# Mutations in a helical minibinder against a bacterial acyltransferase

The target was a bacterial acyltransferase, possibly a single domain of it, with the sequence: MWRGLFINWLASSPLLVNPVRASLMRLYGIRTTTNGIRPGCYFAGRDVVIGADTFVNYRCFFDGSAPIRIGKKCGIGMEVLFCTSTHIMGSATERAGHVNPQPITVGDGCWIGARSVILPGVTIGDGCVIGAGAVVNKDCAPNGMYAGVPARRVKELPVED

The starting design was a 63-residue minibinder: GFKFSSDTSEAVRKFVDSVDAVLDSGDITEEDKEALARMANQLSEEDLEEAYRLLEELAERRQ

In silico complex, binder last:
Amino acid sequence: MWRGLFINWLASSPLLVNPVRASLMRLYGIRTTTNGIRPGCYFAGRDVVIGADTFVNYRCFFDGSAPIRIGKKCGIGMEVLFCTSTHIMGSATERAGHVNPQPITVGDGCWIGARSVILPGVTIGDGCVIGAGAVVNKDCAPNGMYAGVPARRVKELPVED
Amino acid sequence: GFKFSSDTSEAVRKFVDSVDAVLDSGDITEEDKEALARMANQLSEEDLEEAYRLLEELAERRQ
């Protein structure tokens, strides 16, 4: 816990070269071969996999209360929030009931727009584009563009090169 | 105090000592972060692994 706070703090430095930042994150426990993690990202837990050739832009937040898996060749926009924390809805006197963290999975080749929110339990299929500022509250079938709050499929994307 | 093995490089020793000093401080600053970042940039991945192990050992001794 204390070491995670220290590593996230040091890794936020823009003076670190990208390979050193990535090495610090791997030593913390993040499973990745990418060196493309930009400054200011925060990993609240260690159970995160980031696939090869994925880049993670500035100030993304990885909740980490349940597993987060991100595939290869993804582009993660700045300030994206991966939220795995949730609760069973409780009574009127305490709506946040028992903790119920749920994992997030992002497939290969996805482009996740800046400031989008990926909610607990969501699976985003391969080749999706998530519009900036979207709130993704449901699974996304592959090769679609999803946008809005809540995000909905707004366009079919080509599956061929 | 903490005692480095004879195998530990000077760069690793300096980095670990600097981190230990910052963690002992009651007032951790942005200047501290940037100084540590500059030191870390000079370390190989192998050196960073060794530094991390030593820092884990130091953290356990502080409990």

The site lay near the target's N-terminus and was largely hydrophobic. One helical stretch presented W2, R3, F6, I7, W9, L10 and S12, a loop presented S13, L15, L16 and V17, and a further helical stretch presented V20, S23, L24, R26 and L27. The binder met this surface with three helices and a loop. Its first helix lay against target W2 and F6, its second ran from F6 and W9 to the target loop, and its third reached R3, I7, S23, R26 and L27.

All structures and changes in binding described here were computed, and none was measured in the laboratory. Each mutant was made from, and compared with, the working design, meaning the best design up to that point. Mutations always refer to the binder.

## E34V

E34V, in the second helix, reduced predicted binding and was not kept. The glutamate had hydrogen-bonded to target S13 and packed against target L15. Valine preserved the packing but had no polar group to offer the serine, and neighbouring binder K33 lost its contact with target L10. Either loss may have contributed.

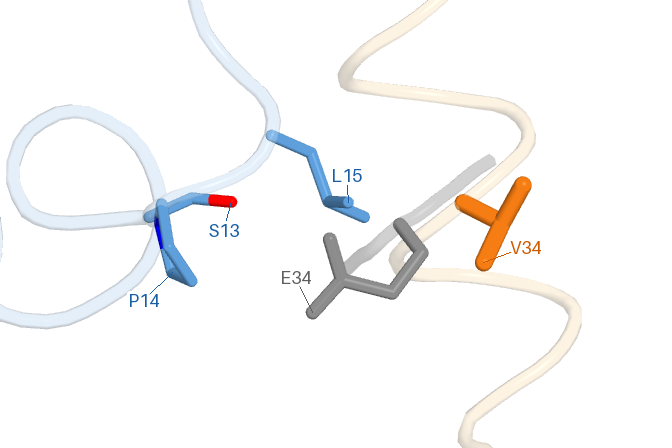
E34V beside target S13, P14 and L15, with the old side chain gray, the new one orange and the target's residues blue. Each close-up shows one of several predicted models, with close polar atoms joined by dashes; the description keeps to bonds found in a majority of the models.

## N41D

With N41D, also in the second helix, the binder was far less likely to bind, by the model, and the mutation was discarded. The asparagine had hydrogen-bonded to the backbone of target L15 and V17 while packing against L16 and V17. The mutant could not be placed reliably on the target. Aspartate is almost the same shape as asparagine but cannot donate hydrogen bonds from its side chain, so it probably left a negative charge facing backbone carbonyls that needed a donor.

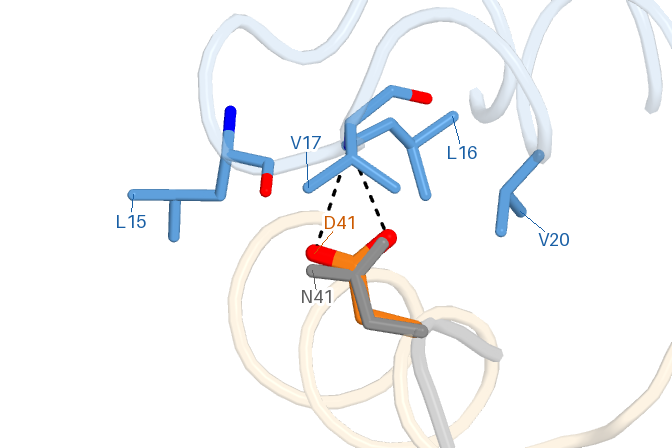
N41D with target L15, L16, V17 and V20.

## R13K, I28F, Y52M and E56D

Together, R13K, I28F, Y52M and E56D increased predicted affinity, and this mutant became the working design. Position 13, in the first helix, made no lasting contact as either residue. In the binder's loop, F28 packed against target W9 as isoleucine had, now with an aromatic ring.

The larger rearrangement was along the third helix. Y52 had rested on target I7 and L27, whereas the flexible methionine lay against W2 and R3. The shorter D56 retained the salt bridge to target R3 and added a hydrogen bond to W2. Binder E45 also gained a hydrogen bond to target S23, and binder L48 met target L24. Closer engagement of W2 was a plausible benefit, although this mutant could not assign credit to any one mutation.

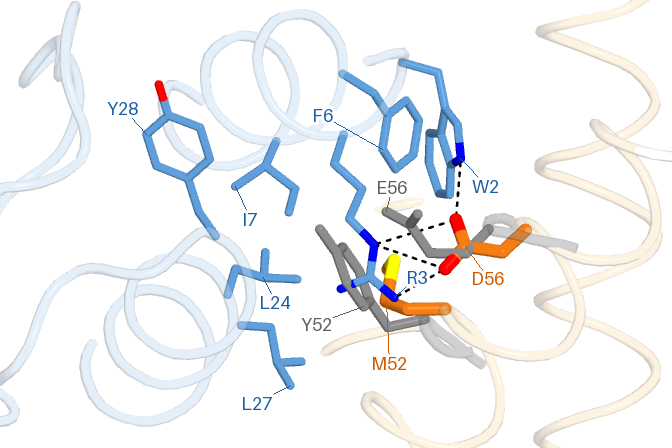
Y52M and E56D among target W2, R3, F6, I7, L24, L27 and Y28.

## A59M

The calculation favored A59M, near the end of the third helix, and it was carried forward. Alanine had only grazed target W2, but methionine was long enough to pack against it. Binder M52 additionally reached target F6 and I7. The gain probably came from covering more of the tryptophan's broad ring with a pliable, nonpolar side chain.

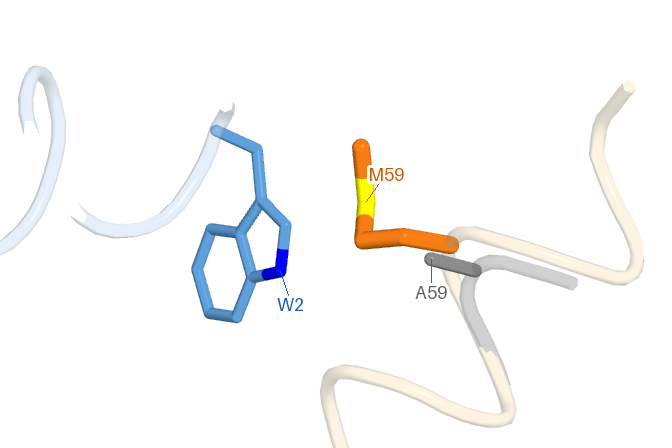
A59M next to target W2.

## N41E, E45I, R53Q and L55Q

Combining N41E, E45I, R53Q and L55Q sharply reduced predicted binding, so the working design stood. No dependable binding geometry emerged. Glutamate at 41 removed the amide that had bonded to the target loop, and isoleucine at 45 could reproduce neither the hydrogen bond to target S23 nor the salt bridge to R26. L55Q made a hydrophobic contact with target W2 polar, while R53 had only skirted target R3. The earlier N41D result made position 41 a suspect, but the effects were not separable.

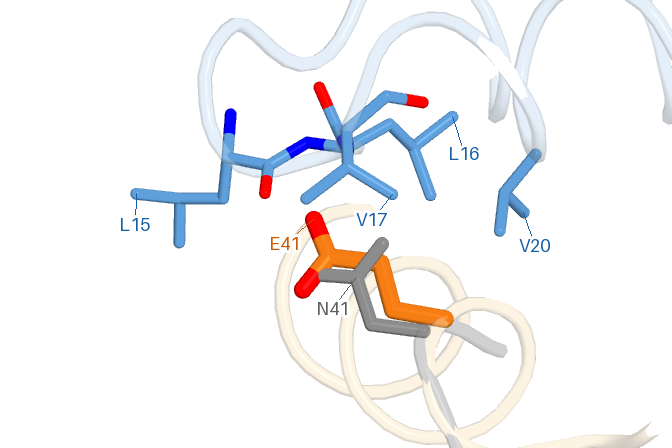
N41E, laid onto the earlier design's pose, with target L15, L16, V17 and V20.

## R61M

Predicted binding was essentially unchanged by R61M, which was not adopted. Neither arginine nor methionine held a contact with the target from this end of the third helix. Binder L23 picked up target W2 while binder M52 left F6 and I7, with no evident net effect. Unlike the methionine at 59, this one found nothing to cover.

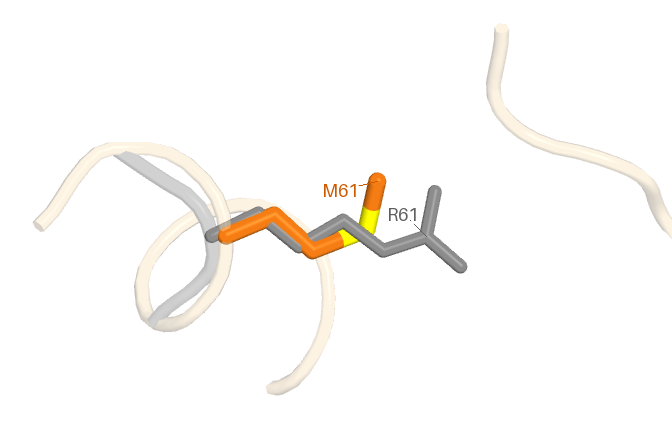
R61M, with no target residue close enough to be drawn.

## K33Y, A40V, L43E and L55Y

The mutant carrying K33Y, A40V, L43E and L55Y was predicted to bind much worse and was set aside. The model found no convincing placement for it. K33, in the second helix, had packed against target W9, L10 and S13 and hydrogen-bonded to S12, and L55 had rested on target W2. Both became bulky tyrosines. A40 had lain lightly against target L16 and V20, and the loop residue L43 against V20. Crowding, or a new charge near hydrophobic V20, could have been responsible.

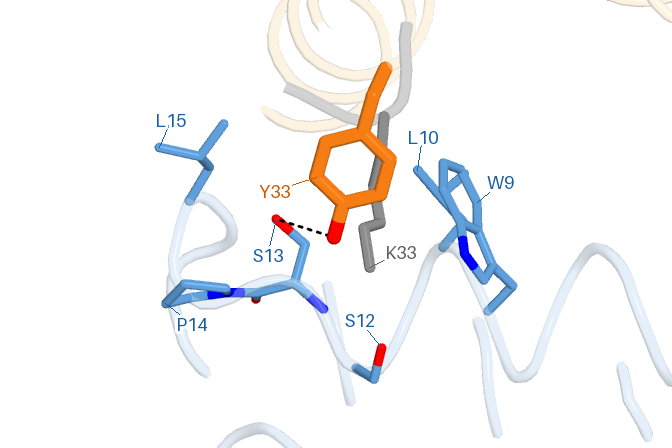
K33Y with target W9, L10, S12, S13, P14 and L15.

## T29S

T29S, in the loop before the second helix, left predicted affinity about where it was, and threonine was retained. Both side chains merely brushed target W9, so the missing methyl group apparently mattered little. Binder L23 gained target W2, binder D32 lost W9, and M52 again lost F6 and I7, suggesting that these contacts could shift at little cost.

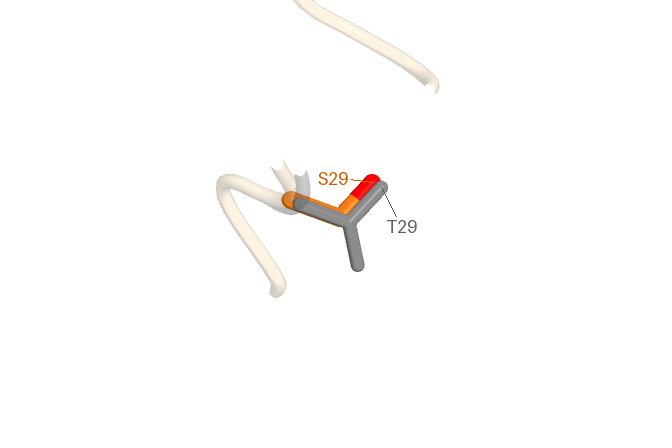
T29S, shown without target residues because none is near enough.

## R53I

The calculation was indifferent to R53I, in the third helix, and the working design stayed the same. Arginine and isoleucine each had only marginal contact with target R3. Removing a positive charge near that arginine might have relieved repulsion, but the position seemed too peripheral for its chemistry to count.

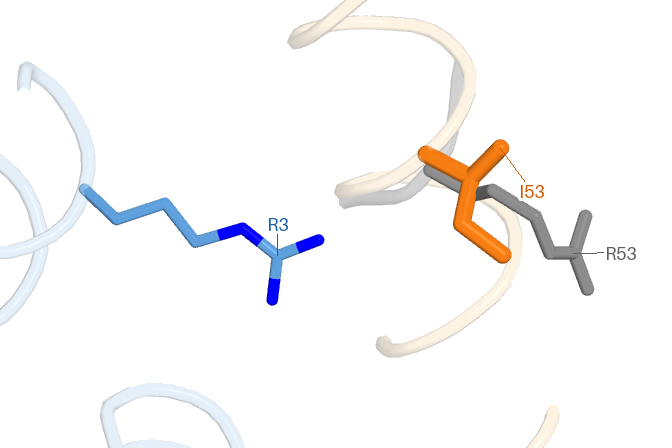
R53I near target R3.

## N41G

N41G lowered predicted affinity and was dropped. Glycine kept only a faint contact with target L16 and V20, giving up the asparagine's packing and its hydrogen bonds to the L15 and V17 backbone. Glycine may also have loosened the helix. The penalty was smaller than for N41D, consistent with an empty space being less damaging here than a misplaced negative charge.

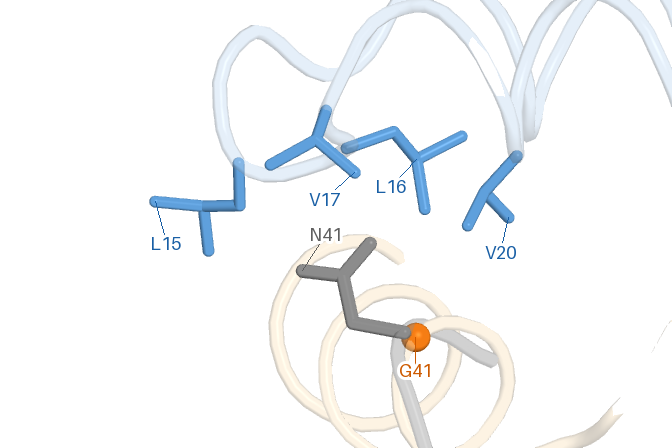
N41G alongside target L15, L16, V17 and V20.

## A37S, A40R, L43K and E45V

A37S, A40R, L43K and E45V were strongly disfavored by the calculation as a set, and none was kept. The position of the binder became uncertain. Serine put a hydroxyl where A37 had packed against target L16, and arginine and lysine brought long, charged side chains near L16 and V20. Valine at 45 could not maintain the polar bonds to target S23 and R26. The mutations probably mismatched both the hydrophobic patch and its charged edge, though their individual shares were unknown.

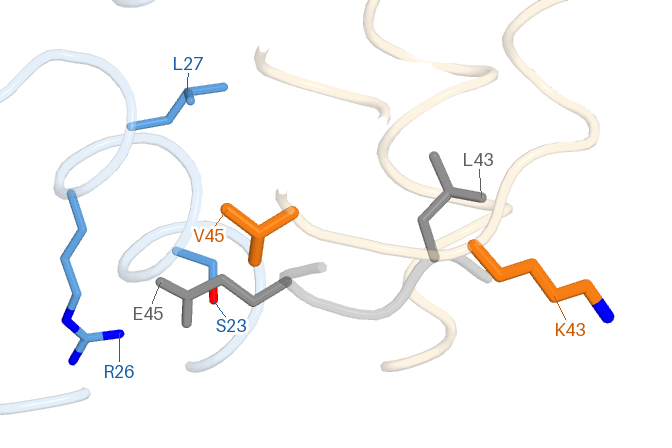
E45V and L43K with target S23, R26 and L27.

## L48I

After L48I, in the third helix, the design was less likely to bind, by the model, and leucine stayed. In the working design, leucine lay loosely among target V20, S23, L24 and L27, whereas isoleucine packed against L27 alone. The contacts did not clearly explain the loss. Branching close to the backbone may have suited the helix or this shallow surface less well.

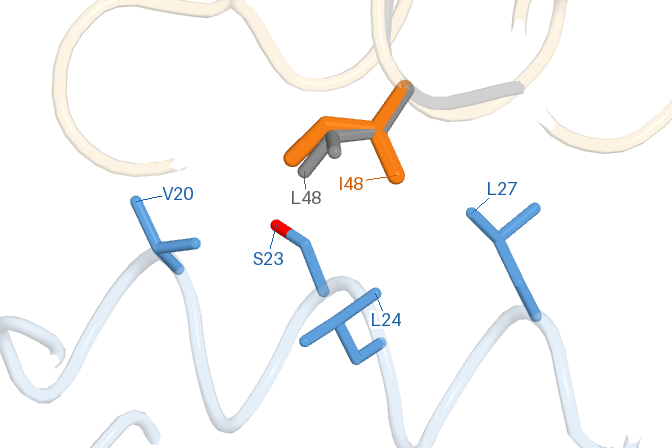
L48I among target V20, S23, L24 and L27.

## K33Q, E34S, E45W and M52W

Predicted affinity decreased with K33Q, E34S, E45W and M52W, and the working design was retained. Q33 hydrogen-bonded to the backbone of target W9 and still packed against W9 and S13, but lost L10 and the bond to S12. Serine at 34 scarcely reached target L15. W45 lay against target S23 and L27 at the expense of the S23 hydrogen bond and the R26 salt bridge.

W52 spread over target W2, R3, F6, L27 and Y28 and bonded to the L27 backbone, but left I7, while binder D56 lost its hydrogen bond to W2. Binder V22 and L36 gained packing on target W9 and L10, respectively. The added packing apparently did not compensate for the interactions it replaced.

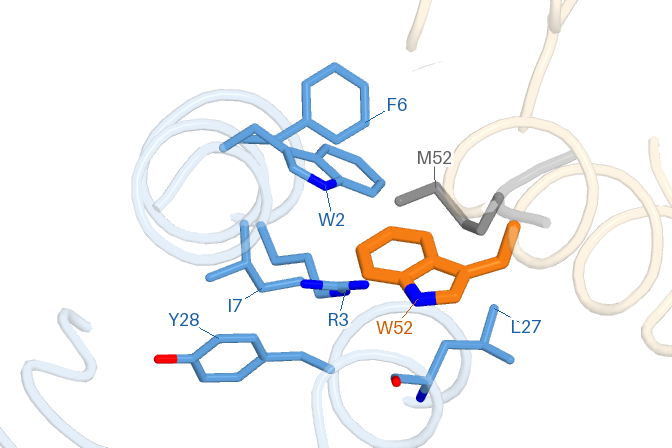
M52W with target W2, R3, F6, I7, L27 and Y28.

## F15Y, F28L, L48K and E49Q

F15Y, F28L, L48K and E49Q together made the design much less likely to bind, by the model, and were rejected. No reliable complex was obtained. F15, in the first helix, had just reached target L10, while F28 had packed against target W9 and E49 against target L27. L48K placed a charge near the largely hydrophobic surface of target V20, L24 and L27. That was a plausible cause, but so were the added hydroxyl at 15 and the lost ring at 28.

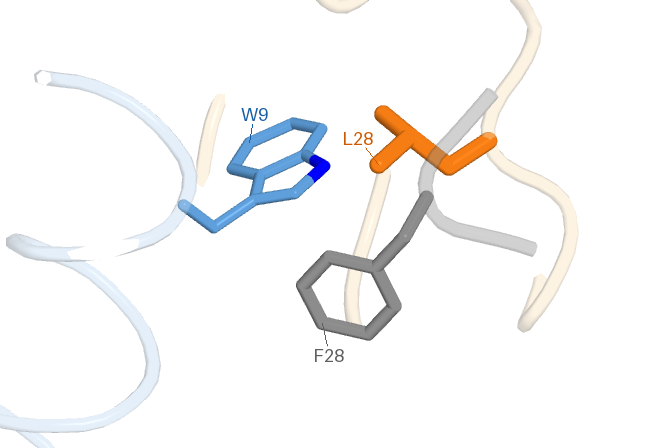
F28L beside target W9, laid onto the earlier design's pose.

## K33E

The charge reversal K33E was disfavored by the calculation, so lysine remained. Glutamate still packed against target W9 and S13, but lost L10 and hydrogen-bonded to S13 instead of S12. Binder V22 and L23 gained contacts with the target's aromatic residues, while M52 lost F6 and I7. Lysine's long aliphatic stem and terminal amine seemed better suited to lying across W9 and L10 while reaching S12.

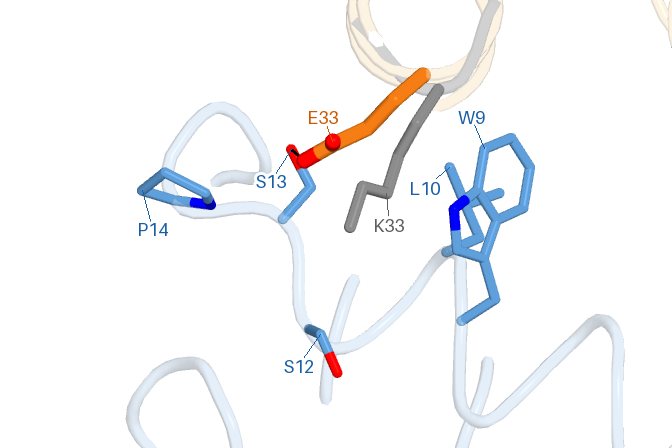
K33E with target W9, L10, S12, S13 and P14.

## V19I, F28L, E34I and L36V

A large fall in predicted affinity followed V19I, F28L, E34I and L36V, which were not carried forward. I19, L28 and I34 still packed against target F6, W9 and L15, respectively. The clearest difference was in the second helix, where L36 had contacted target F6 and W9 but the shorter valine met only L10. Poorer coverage of those rings may have mattered, as may the helical cost of new β-branched residues, but no single mutation was isolated.

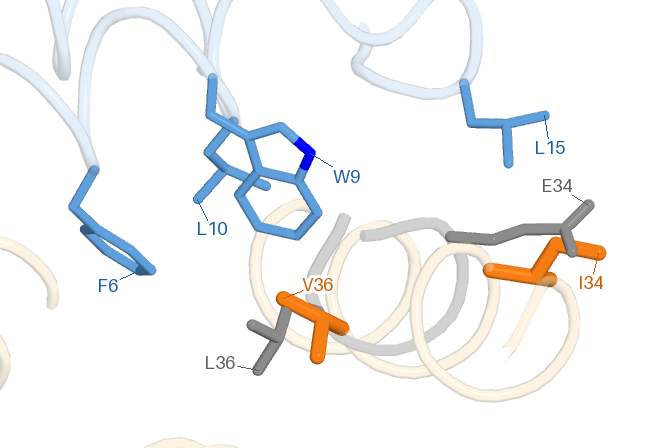
L36V and E34I with target F6, W9, L10 and L15.

## M52Y

Restoring the original tyrosine with M52Y reduced predicted binding, and methionine was kept. Tyrosine packed against target R3, I7 and L27 but not W2 or F6. The hydrogen bonds from binder D56 to target W2 and from binder E45 to target S23 disappeared, although binder V22 and L23 gained packing. This reversion isolated a benefit of methionine, whose flexibility may have let the third helix seat better. The D56 bond to W2 had also been absent in the mutant containing M52W.

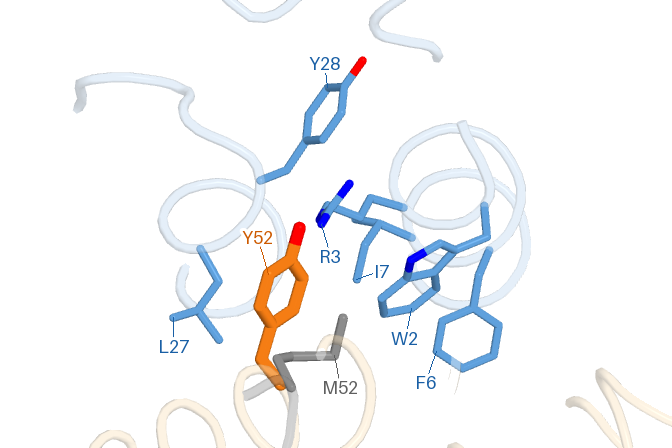
M52Y among target W2, R3, F6, I7, L27 and Y28.

## V19A

The V19A mutant was predicted to bind better and became the working design. Alanine, in the first helix, still packed against target F6. Around it, binder F15 gained F6, V22 gained W9 and L23 gained W2, while M52 lost F6 and I7. The smaller, helix-favoring residue may have let the first helix settle closer to the target's rings. Several of these shifts had also appeared in unimproved mutants, so this explanation remained tentative.

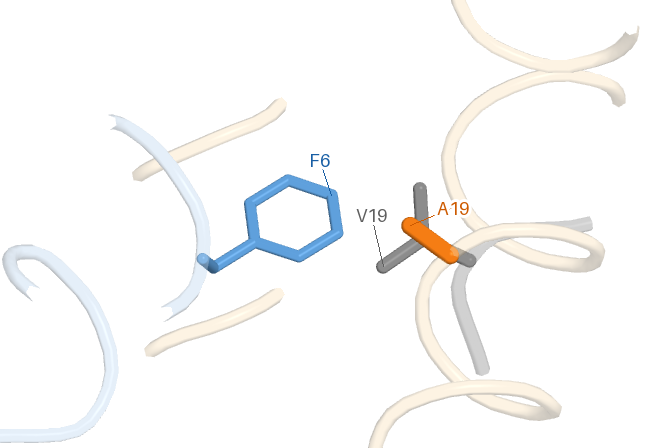
V19A against target F6.

## K33Y

K33Y on its own greatly reduced predicted binding and was not retained. Tyrosine packed against target W9 and S13, kept a hydrogen bond to S12 and added bonds to the W9 and S13 backbone. Like glutamine and glutamate at this position, however, it lost L10. Binder F28 also lost target F6, and binder R38 lost target L15. The contacts did not fully account for so large a penalty, but the rigid ring may have disturbed the surrounding fit.

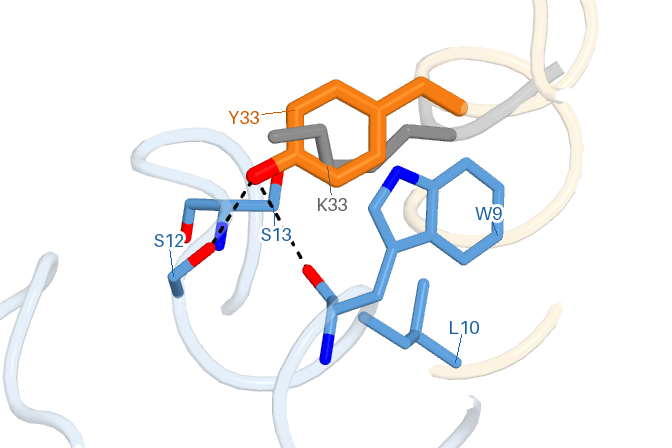
K33Y beside target W9, L10, S12 and S13.

## The final design and the preferences of the site

The best design overall carried R13K, V19A, I28F, Y52M, E56D and A59M. It had a confidently modelled interface and was predicted to bind far better than the starting design.

Its sequence was: GFKFSSDTSEAVKKFVDSADAVLDSGDFTEEDKEALARMANQLSEEDLEEAMRLLDELMERRQ

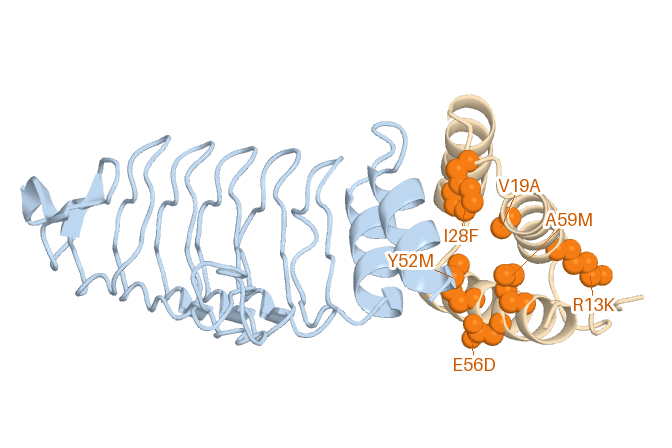
The final complex, with the target pale blue, the binder pale orange and the side chains that differ from the start as orange spheres.

The predictions favored close-fitting, mostly nonpolar coverage of target W2, F6 and W9. Flexible methionines at binder positions 52 and 59 suited W2, alongside L23 and L55, and a small alanine at 19 suited F6. Binder F28 and L36 covered F6 and W9, although their contributions were never tested separately. Leucine was preferred to isoleucine at 48, opposite target L24 and L27.

Among polar residues, the calculations most clearly favored asparagine at 41, whose neutral amide bonded to the target loop's backbone, and lysine at 33, which combined packing on target W9 and L10 with a bond to S12. Glutamate was preferred to valine at 34, even though its bond to target S13 did not persist in the final design. Acidic residues at 45 and 56 paired with target R26 and R3, with support only from combined mutants.

The predictions argued against an acid or glycine at 41, tyrosine or glutamate at 33, and tyrosine at 52. Less directly, they argued against charges facing the hydrophobic surface from target L16 to L27. Substitutions at the peripheral positions 29, 53 and 61 made little predicted difference, and added bulk or hydrogen bonds did not in themselves improve predicted binding.